The target was the cell division inhibitor SulA from Alkalimonas.

Target sequence: MSSPQSRKQTSMNISNQPGLHYCLPSAEQQESRYLHELLQQQQHAKGWTLILAPETTSLKVLADMEVFQQSRTLLIHRKQIQDLAGTLKKAILAGTCSCIINFAELTDLQQTHELSLLAESCGCAVYCFTTNTSWCH

Starting antibody Fv, numbered sequentially along each chain: VH: EVQLVESGGGLVKPGGSLKLSCAASGFNFDNSIMSWVRQTPEKRLEWVAMIFFFGLGQYYPDSVKGRFTISRDNAKNTLYLQMSSLRSEDTAMYYCARERRPPEFDYWGQGTLVTVSA VL: DIQMTQSPASQSASLGESVTITCLASQTGSNSAAWYQQKPGKSPQLLIYADDDLADGVPSRFSGSGSGTKFSFKISSLQAEDFVSYYCQQFPNSTITFGGGTKLEIK

Modelled complex:
């Protein structure tokens, strides 16, 4: 009997490097695959996964995932966030979160750049599930 | 030096309420994730509440959900546990604990005793 | 729900000996175990986090290891102050679970 073939990784190409990553899903089903792969990557992480400002549809998707039930997640709803950039900065600096999944839009380009540099220096991966980066300027 | 000092324990009848406090010093309290952990008379350790920085996330095991409320006052560097509908199985030494990355408790207070009996 | 089974519940040993304490998780998952020491009348103190990392100020005679569902904690060359209680801890999905504890007694 031949040796077992190695299993292929999922086809999603999600970087695990520190910094800000934009996840621009074109459909709800693609968002579900991104979330599943992110949570799978965090199964052996040594910190919390922080989920910021998820939409109701995203919450329903997460609730049905077995990997989410087994994940170390903290959930902060949009109405609890008065200062998104400040909340992200404190979460990155606190060092308790290995992964941050952000559904809220970052609209200030300078603050976004500063957060990206901070996440890189602190070893934190931040995944932004925002609309396409279509320029309005 | 990190210090955590609990207070507010005492004797209370079943169905009663009690509010515990934990005074924190020697670290940046605002940025910390804080928990309450209790130790039963049988010496079992049980986590009972956790609160994220800014008070934006609170988590409870099913055994206390709906009866206990964790809160924080960052201006006073104080953590709270409001307990209601107390039962005899809630009798324990209650510790305030700070989380570390990974989320382990690297500093604990001395504890405050809560006794629930008729 | 993940259950933690810590064994033994008590252990006798002599000064200078080595002992091993074990925690078994009921299922595999994102597993990182921590170990605590508790002296009589005192609160628990963190000894080991992330399976094998020593907390600040913890002597090197303490060590941890583990994989899958089995986590081990070892004390080499037991000192008098080591004859106290020890607890393991796991934390799946916003829940935190402790083992039942091990009391280490001299002789």
């Amino acid at each position: 009997m031949s040796s077992p073939q190695s299993r292929k990784q999922t086809s999603m190409n999600i970087s695990n490097q520190p910094g800000l990553h934009y996840c621009l899903p074109s459909a709800e089903q693609q968002e579900s695959r991104y979330l599943h792969e992110l949570l799978q990557q965090q199964q052996h992480a040594k910190g919390w996964t922080l989920i910021l400002a998820p939409e109701t549809t995203s919450l329903k998707v997460l609730a049905d995932m077995e990997v989410f039930q087994q994940s170390r997640t903290l959930l902060i709803h949009r109405k609890q966030i008065q200062d998104l950039a400040g909340t992200l900065k404190k979460a990155i600096l606190a060092g308790t979160c290995s992964c941050i999944i952000n559904f809220a839009e970052l609209t200030d380009l300078q603050q976004t750049h500063e957060l990206s540099l901070l996440a890189e220096s602190c070893g934190c991966a931040v995944y932004c599930f925002t609309t396409n980066t279509s320029w309005c300027h | 030096e990190v210090q955590l000092v609990e207070s507010g324990g005492g004797l209370v009848k079943p169905g009663g309420s009690l509010k515990l406090s934990c005074a924190a010093s020697g670290f940046n309290f605002d940025n910390s994730i804080m928990s309450w952990v209790r130790q039963t008379p049988e010496k079992r350790l049980e986590w009972v509440a956790m609160i994220f920085f800014f008070g934006l996330g609170q988590y409870y095991p099913d055994s206390v959900k709906g009866r206990f409320t964790i809160s924080r006052d960052n201006a006073k560097n104080t953590l709270y546990l409001q307990m209601s509908s107390l039962r005899s199985e809630d009798t324990a030494m209650y510790y305030c604990a700070r989380e570390r990355r990974p989320p382990e408790f690297d500093y604990w207070g001395q504890g405050t005793l809560v006794t629930v009996s008729a | 729900d993940i259950q933690m089974t810590q064994s033994p519940a008590s252990q006798s040993a002599s000064l200078g000996e080595s002992v091993t304490i074990t925690c078994l998780a009921s299922q595999t998952g994102s597993n990182s175990a921590a170990w605590y020491q508790q002296k009589p009348g005192k609160s628990p103190q963190l000894l080991i986090y992330a399976d094998d990392d020593l907390a600040d100020g913890v002597p090197s005679r303490f060590s941890g290891s583990g994989s899958g569902t089995k986590f081990s904690f070892k004390i080499s060359s037991l000192q008098a102050e080591d004859f106290v209680s020890y607890y393991c801890q796991q934390f799946p999905n916003s829940t935190i679970t402790f083992g039942g504890g091990t009391k280490l007694e001299i002789k």

All structures and binding outcomes here were computed predictions, not measurements.

## Candidate 1

Computationally, the binder carrying heavy-chain Phe53 to Asn and light-chain Ser32 to Asp bound more favorably than the starting design. In CDR-H2, Phe53 had rested on target Ala91, whereas Asn53 hydrogen-bonded to the backbone of target Lys90 and met Ala94. In CDR-L1, the previously idle position 32 gained a salt bridge to target Arg72. Either polar pairing may have helped, and this became the parent sequence.

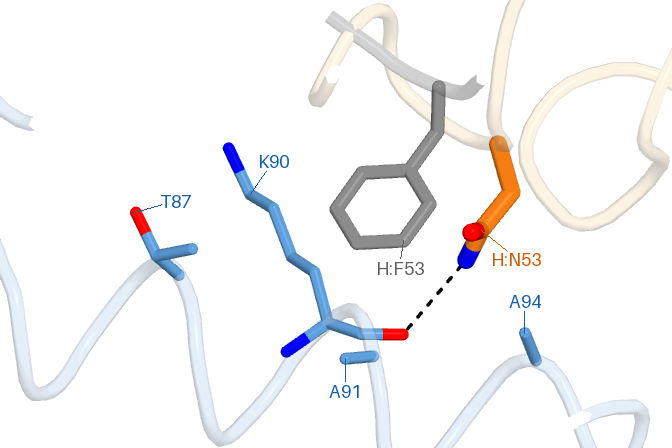
Heavy-chain Phe53 to Asn, with the old side chain in gray, the new in orange, and target Thr87, Lys90, Ala91 and Ala94 in blue. Here and below, any dashes link polar atoms that lie close in one sampled model; only those that persist from model to model count as bonds in the text.

## Candidate 2

The variant with heavy-chain Gly57 to Ala and light-chain Ser30 to Gly showed a predicted gain in affinity. Gly57 had no lasting contact, but alanine's methyl group reached target Ile76, a plausible hydrophobic benefit. Light-chain position 30 merely traded faint contact with target Gln70 and Arg72 for faint contact with Gln43. Both mutations joined the parent sequence.

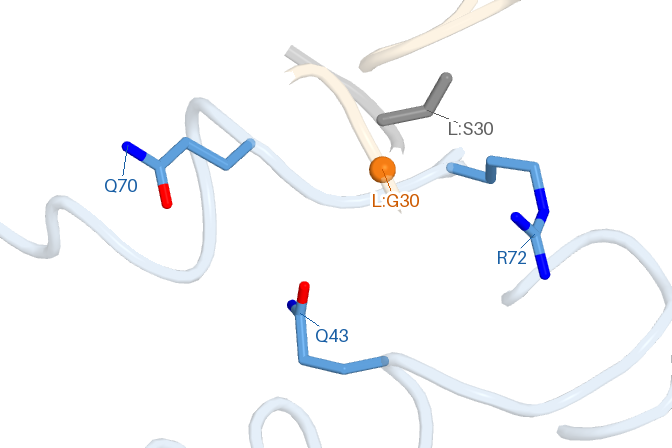
Light-chain Ser30 to Gly, with target Gln43, Gln70 and Arg72.

## Candidate 3

With light-chain Pro92 to Lys and Ser94 to Thr, the modelled interaction suffered greatly. Neither residue at CDR-L3 position 92 held a contact. Ser94 had grazed target Trp48 and Thr73, and Thr94 grazed only Thr73. These small differences did not explain the loss, and the parent sequence stayed.

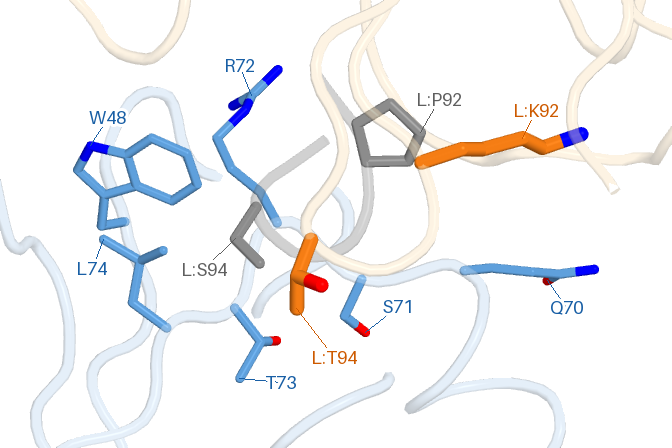
Light-chain Pro92 to Lys and Ser94 to Thr, with target Trp48, Arg72 and Thr73.

## Candidate 4

The verdict on heavy-chain Asn31 to Lys and Phe54 to Asp was reduced predicted binding. Asn31, in CDR-H1, had hydrogen-bonded to the backbone of target Leu93, while Lys31 lay against Ala94. Asp54 still touched target Lys90 but formed no salt bridge, and heavy-chain Asn53 lost its contacts. The aromatic ring may have suited this helix better than a short acid. Neither mutation was kept.

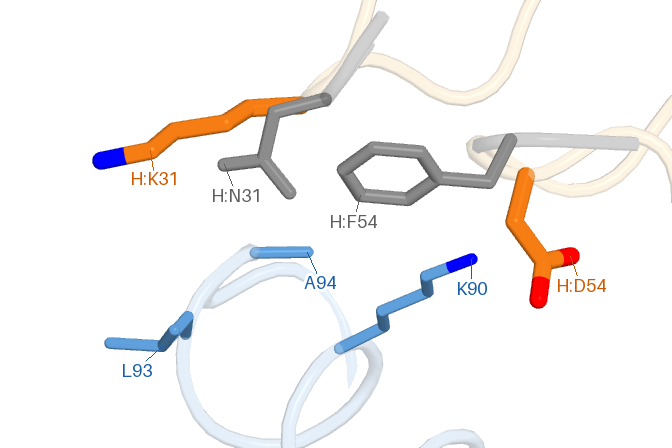
Heavy-chain Asn31 to Lys and Phe54 to Asp, with target Lys90, Leu93 and Ala94.

## Candidate 5

The binder carrying heavy-chain Phe54 to Thr and light-chain Asn31 to Asp was computed to bind far less favorably than the parent sequence. Thr54 still met target Lys90, but heavy-chain Asn31, Asn53 and Leu56 each lost a contact with that helix, again suggesting that the ring supported its neighbors. Light-chain Asp31, like the asparagine, only brushed target Arg72 and residues around His44. The pair was discarded.

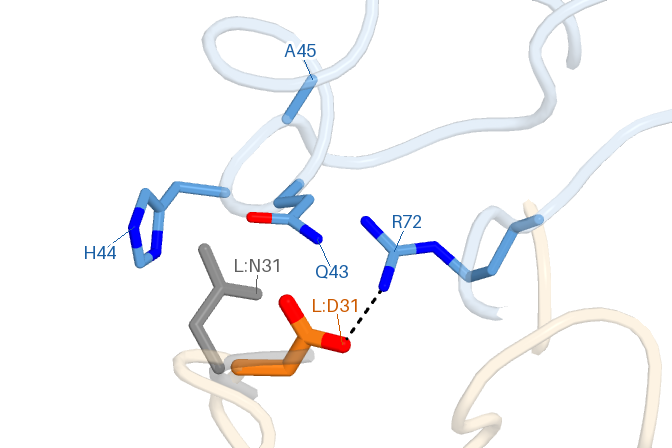
Light-chain Asn31 to Asp, with target Gln43, His44, Ala45 and Arg72, the old binder laid onto the new pose.

## Candidate 6

The variant combining heavy-chain Asn31 to Lys with light-chain Asn31 to Asp, Pro92 to Leu and Ser94 to Thr showed a predicted gain in affinity. The pose shifted, and light-chain Asp31 now formed a salt bridge with target Arg72. Leu92 skimmed target Gln69 and Gln70, while Thr94 had no stable contact. Heavy-chain Lys31 again exchanged target Leu93 for Ala94, and heavy-chain Asn53 moved its hydrogen bond to target Thr96.

All but Leu92 had appeared in losing candidates, so their value possibly depended on their companions, and none could be credited alone. All four entered the parent sequence.

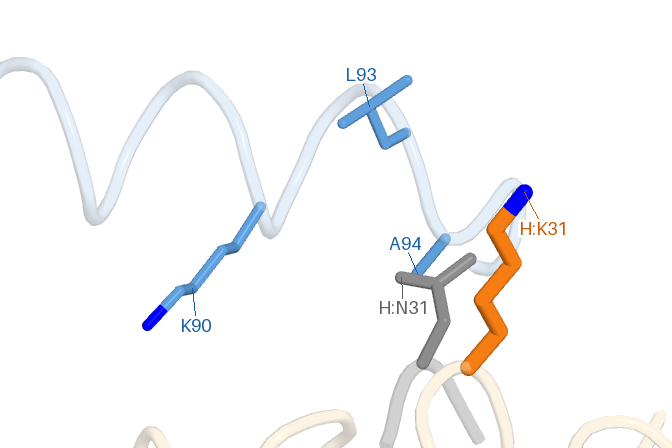
Heavy-chain Asn31 to Lys, with target Lys90, Leu93 and Ala94.

## Candidate 7

With light-chain Leu92 to Lys and Asn93 to Thr, the predicted interaction suffered badly. Lys92 only grazed target Gln69. Asn93 had made a backbone-to-backbone hydrogen bond with Gln69, which gave way to packing of Thr93 against target Phe68 and Gln69. The salt bridge from light-chain Asp31 also vanished, so polar anchoring may have weakened. The parent sequence was retained.

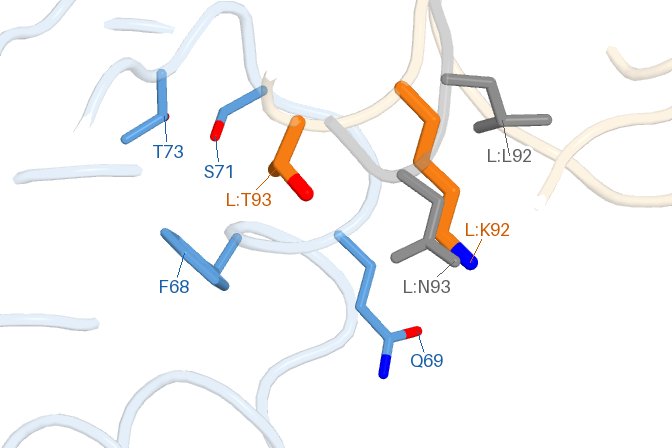
Light-chain Leu92 to Lys and Asn93 to Thr, with target Phe68 and Gln69, the old binder laid onto the new pose.

## Candidate 8

The verdict on heavy-chain Phe54 to Thr and light-chain Leu92 to Lys was sharply reduced predicted binding. Phe54 had covered target Lys90 and Ala94, and Leu92 had lightly touched target Gln69 and Gln70. The variant could not be placed reliably, so its contacts were unknown. Both mutations had featured in earlier large losses, and neither was adopted.

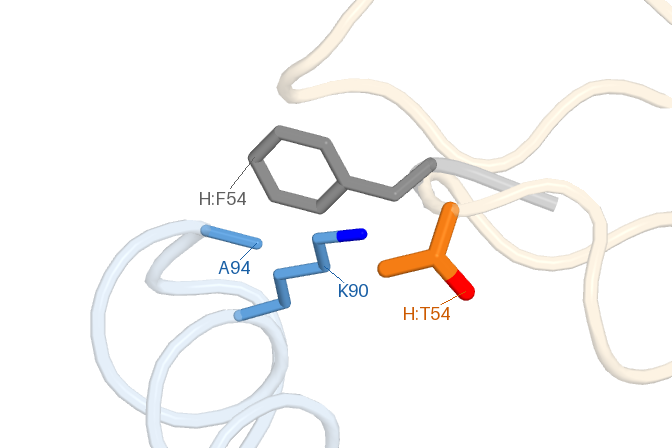
Heavy-chain Phe54 to Thr, with target Lys90 and Ala94, the variant laid onto the earlier pose.

## Candidate 9

Computationally, the binder carrying heavy-chain Arg101 to Lys and light-chain Leu92 to Lys bound much less favorably than the parent sequence. Arg101, in CDR-H3, had packed against target Lys46 despite their like charges, whereas Lys101 held no contact. Heavy-chain Pro102 also left Lys46. Lys92 settled against target Gln69, but light-chain Gly30 lost its backbone bond to target Gln70. The pair was dropped.

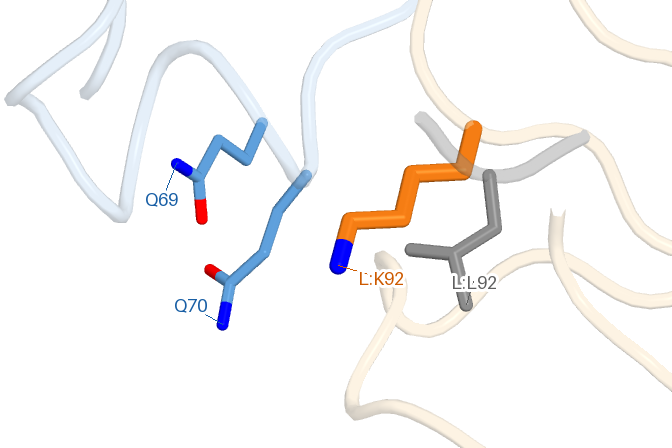
Light-chain Leu92 to Lys, with target Gln69 and Gln70.

## Candidate 10

The variant with light-chain Asp51 to Ala and Asn93 to Thr showed a predicted loss in affinity. Alanine could not replace the salt bridge from Asp51, in CDR-L2, to target Lys46. Thr93 again met target Phe68 without the backbone bond to Gln69, and light-chain Asp32 took over target Arg72 from Asp31. The lost polar links probably outweighed the new packing, and the parent sequence stood.

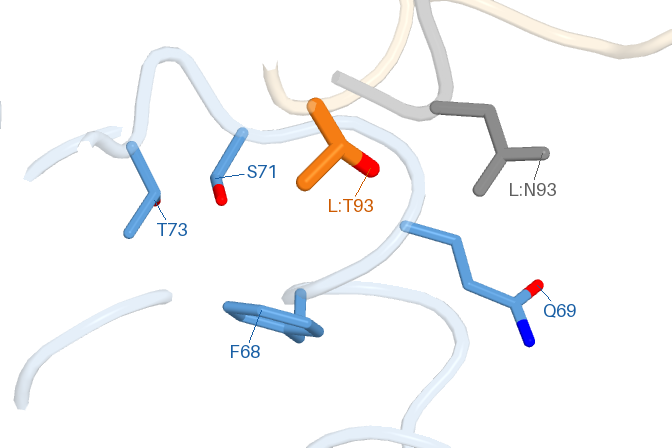
Light-chain Asn93 to Thr, with target Phe68, Gln69, Ser71 and Thr73.

## Candidate 11

With heavy-chain Arg101 to Lys and light-chain Phe91 to Leu, the modelled interaction suffered severely. Both residues kept their partners: target Lys46 for Lys101, and target Trp48 and Arg72 for Leu91. However, Lys46 lost heavy-chain Pro102 and its salt bridge to light-chain Asp53. The flat guanidinium and phenyl groups may have offered a fit that these conservative replacements lacked. Neither was carried forward.

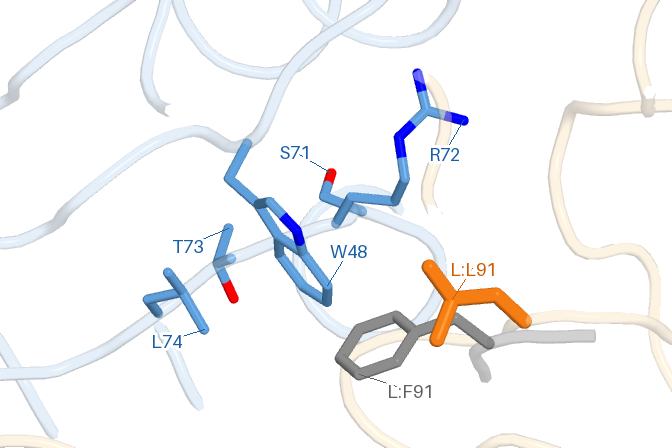
Light-chain Phe91 to Leu, with target Trp48 and Arg72.

## Candidate 12

The verdict on heavy-chain Ser32 to Tyr and Arg101 to Lys was greatly reduced predicted binding. Position 32 made no lasting contact before or after. Lys101 left target Lys46 and only skimmed Gly47 and Ala94 to Thr96, while heavy-chain Leu56 lost target Lys90 and Ala91. This repeated pattern suggested that positive charge alone could not substitute for arginine. The parent sequence remained.

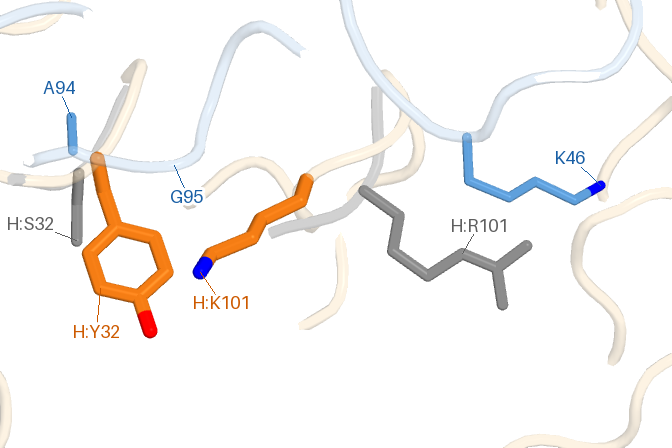
Heavy-chain Ser32 to Tyr and Arg101 to Lys, with target Lys46, Ala94 and Gly95.

## Candidate 13

The binder carrying heavy-chain Phe52 to Tyr, Leu56 to Trp and Tyr59 to Arg, plus light-chain Phe91 to Ala, was predicted to bind far less favorably than the parent sequence. No dependable pose emerged. Phe52 had nestled among target Trp48, Leu50, Leu74 and Cys97, and Leu56 against target Thr87, Lys90 and Ala91. Added bulk may have crowded these sites, while Arg59 and Ala91 in the binder removed rings from target Leu74 and Trp48, respectively. The set was rejected.

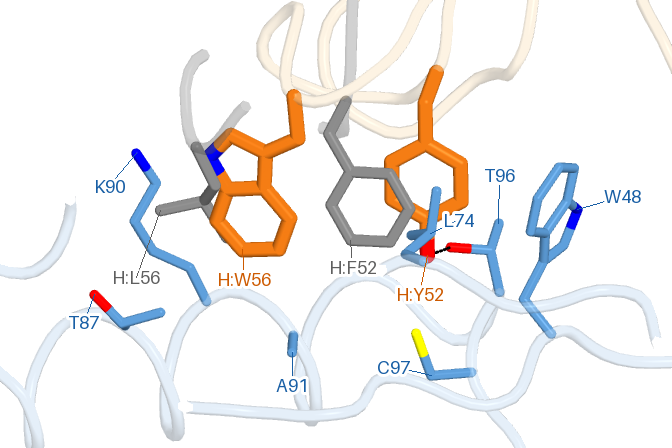
Heavy-chain Phe52 to Tyr and Leu56 to Trp, with target Trp48, Leu74, Thr87, Lys90, Ala91 and Cys97.

## Candidate 14

The variant with heavy-chain Phe52 to Val, Tyr59 to Arg, Glu99 to Asp and Arg101 to Asn showed a large predicted loss in affinity. Its placement was uncertain. Glu99 had hydrogen-bonded to target Trp48, and Tyr59 to the backbone of target Leu75. The shorter Asp99 may have fallen out of reach, and Val52 may have underfilled the hydrophobic patch, but no single cause could be isolated. None was kept.

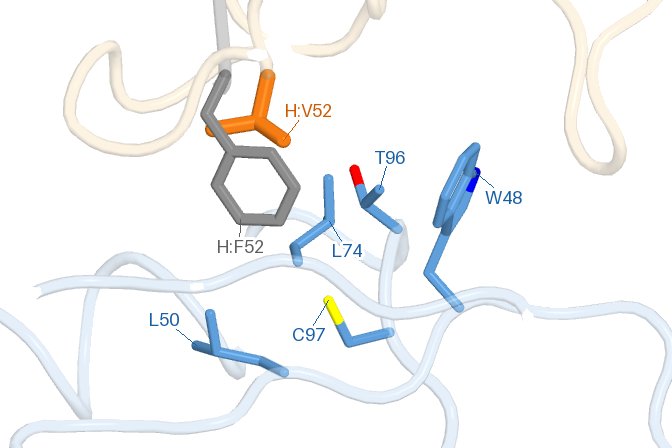
Heavy-chain Phe52 to Val, with target Trp48, Leu50, Leu74 and Cys97.

## Candidate 15

With light-chain Asp53 to Lys and Leu92 to Lys, the computed interaction suffered heavily. The salt bridge from Asp53 to target Lys46 became a close approach of two positive charges, which was probably repulsive. Lys92 again lay against target Gln69, and light-chain Gly30 lost its bond to target Gln70. The parent sequence was unchanged.

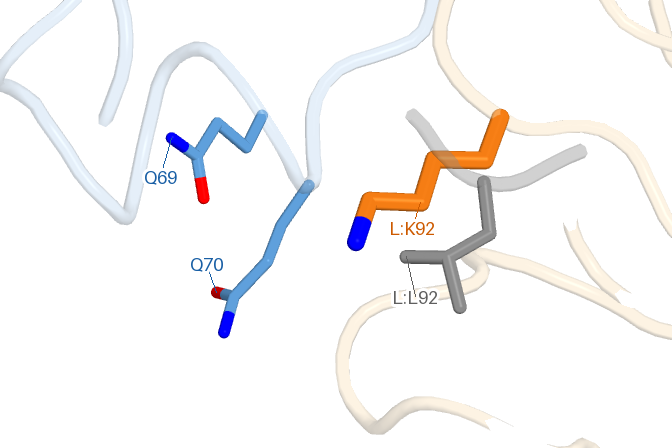
Light-chain Leu92 to Lys, with target Gln69 and Gln70.

## Candidate 16

The verdict on heavy-chain Phe54 to Glu and Leu56 to Gln, with light-chain Gly30 to Asn and Phe91 to Ser, was much weaker predicted binding. No trustworthy pose was found. Three hydrophobic side chains, which had covered the target's Lys90 helix and Trp48, turned polar, probably sacrificing packing. Asn30 also replaced the glycine that had bonded to target Gln70. These mutations were set aside.

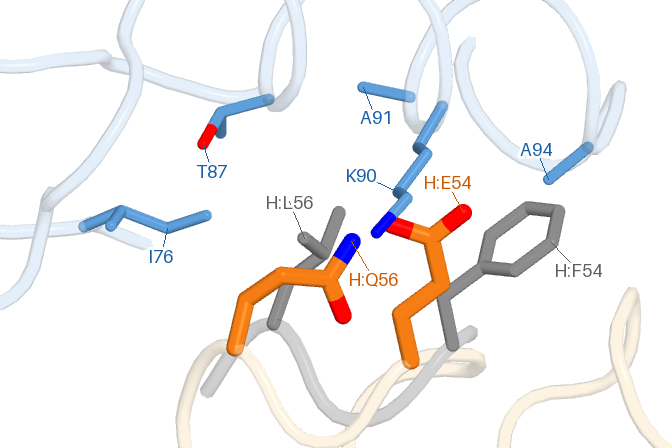
Heavy-chain Phe54 to Glu and Leu56 to Gln, with target Thr87, Lys90, Ala91 and Ala94, the variant laid onto the earlier pose.

## Candidate 17

Computationally, the binder carrying heavy-chain Met50 to Trp, Tyr59 to Trp and Pro102 to Gln, plus light-chain Gly30 to Tyr, bound far less favorably than the parent sequence. Its pose was unresolved. Met50 had contacted target Trp48 and Leu74, and Pro102 target Lys46, Gly47 and Trp48. Larger side chains at four positions already touching the target may not have fitted, and the parent sequence was kept.

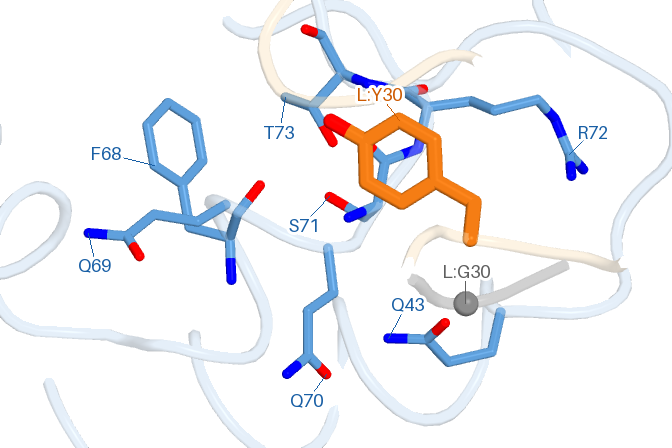
Light-chain Gly30 to Tyr, with target Gln69, Gln70 and Arg72, the variant laid onto the earlier pose.

## The resulting design

Candidate 6, which included the mutations of candidates 1 and 2, was best overall. It had a confidently modelled interface and was predicted to bind far better than the starting design.

Final sequence: VH: EVQLVESGGGLVKPGGSLKLSCAASGFNFDKSIMSWVRQTPEKRLEWVAMIFNFGLAQYYPDSVKGRFTISRDNAKNTLYLQMSSLRSEDTAMYYCARERRPPEFDYWGQGTLVTVSA VL: DIQMTQSPASQSASLGESVTITCLASQTGGDDAAWYQQKPGKSPQLLIYADDDLADGVPSRFSGSGSGTKFSFKISSLQAEDFVSYYCQQFLNTTITFGGGTKLEIK

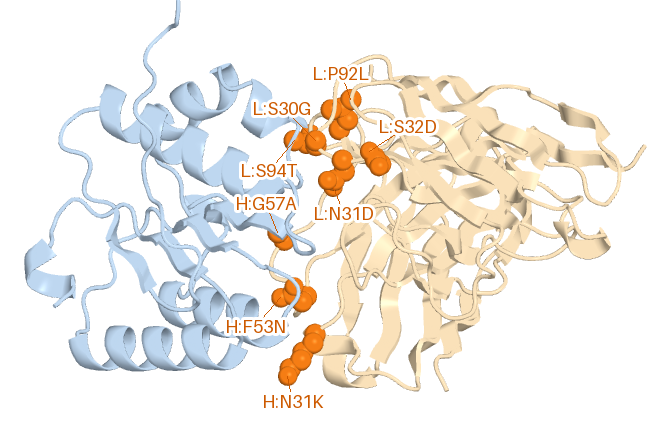
The final complex, with the target in pale blue, the binder in pale orange and side chains that differ from the start as orange spheres.

The predictions favored close, largely hydrophobic packing around target Trp48 and Leu74, supplied by heavy-chain Ile33, Met50, Phe52, Tyr59, Pro102 and Pro103 and light-chain Phe91, with a hydrogen bond from heavy-chain Glu99. Along the target helix from Thr87 to Ala94, they favored heavy-chain Phe54 and Leu56, flanked by a polar Asn53 and by a small Ala57 against target Ile76.

They also favored acids facing the target's basic loops: light-chain Asp51 and Asp53 at Lys46, and Asp31 or Asp32 at Arg72. Light-chain Gly30 and Asn93 added backbone bonds to target Gln70 and Gln69.

Although no mutation was tested alone, the predictions argued against lysine at light-chain 92 or heavy-chain 101, threonine at light-chain 93, removing the acids near target Lys46, replacing heavy-chain Phe54 or light-chain Phe91, and resizing several core side chains at once.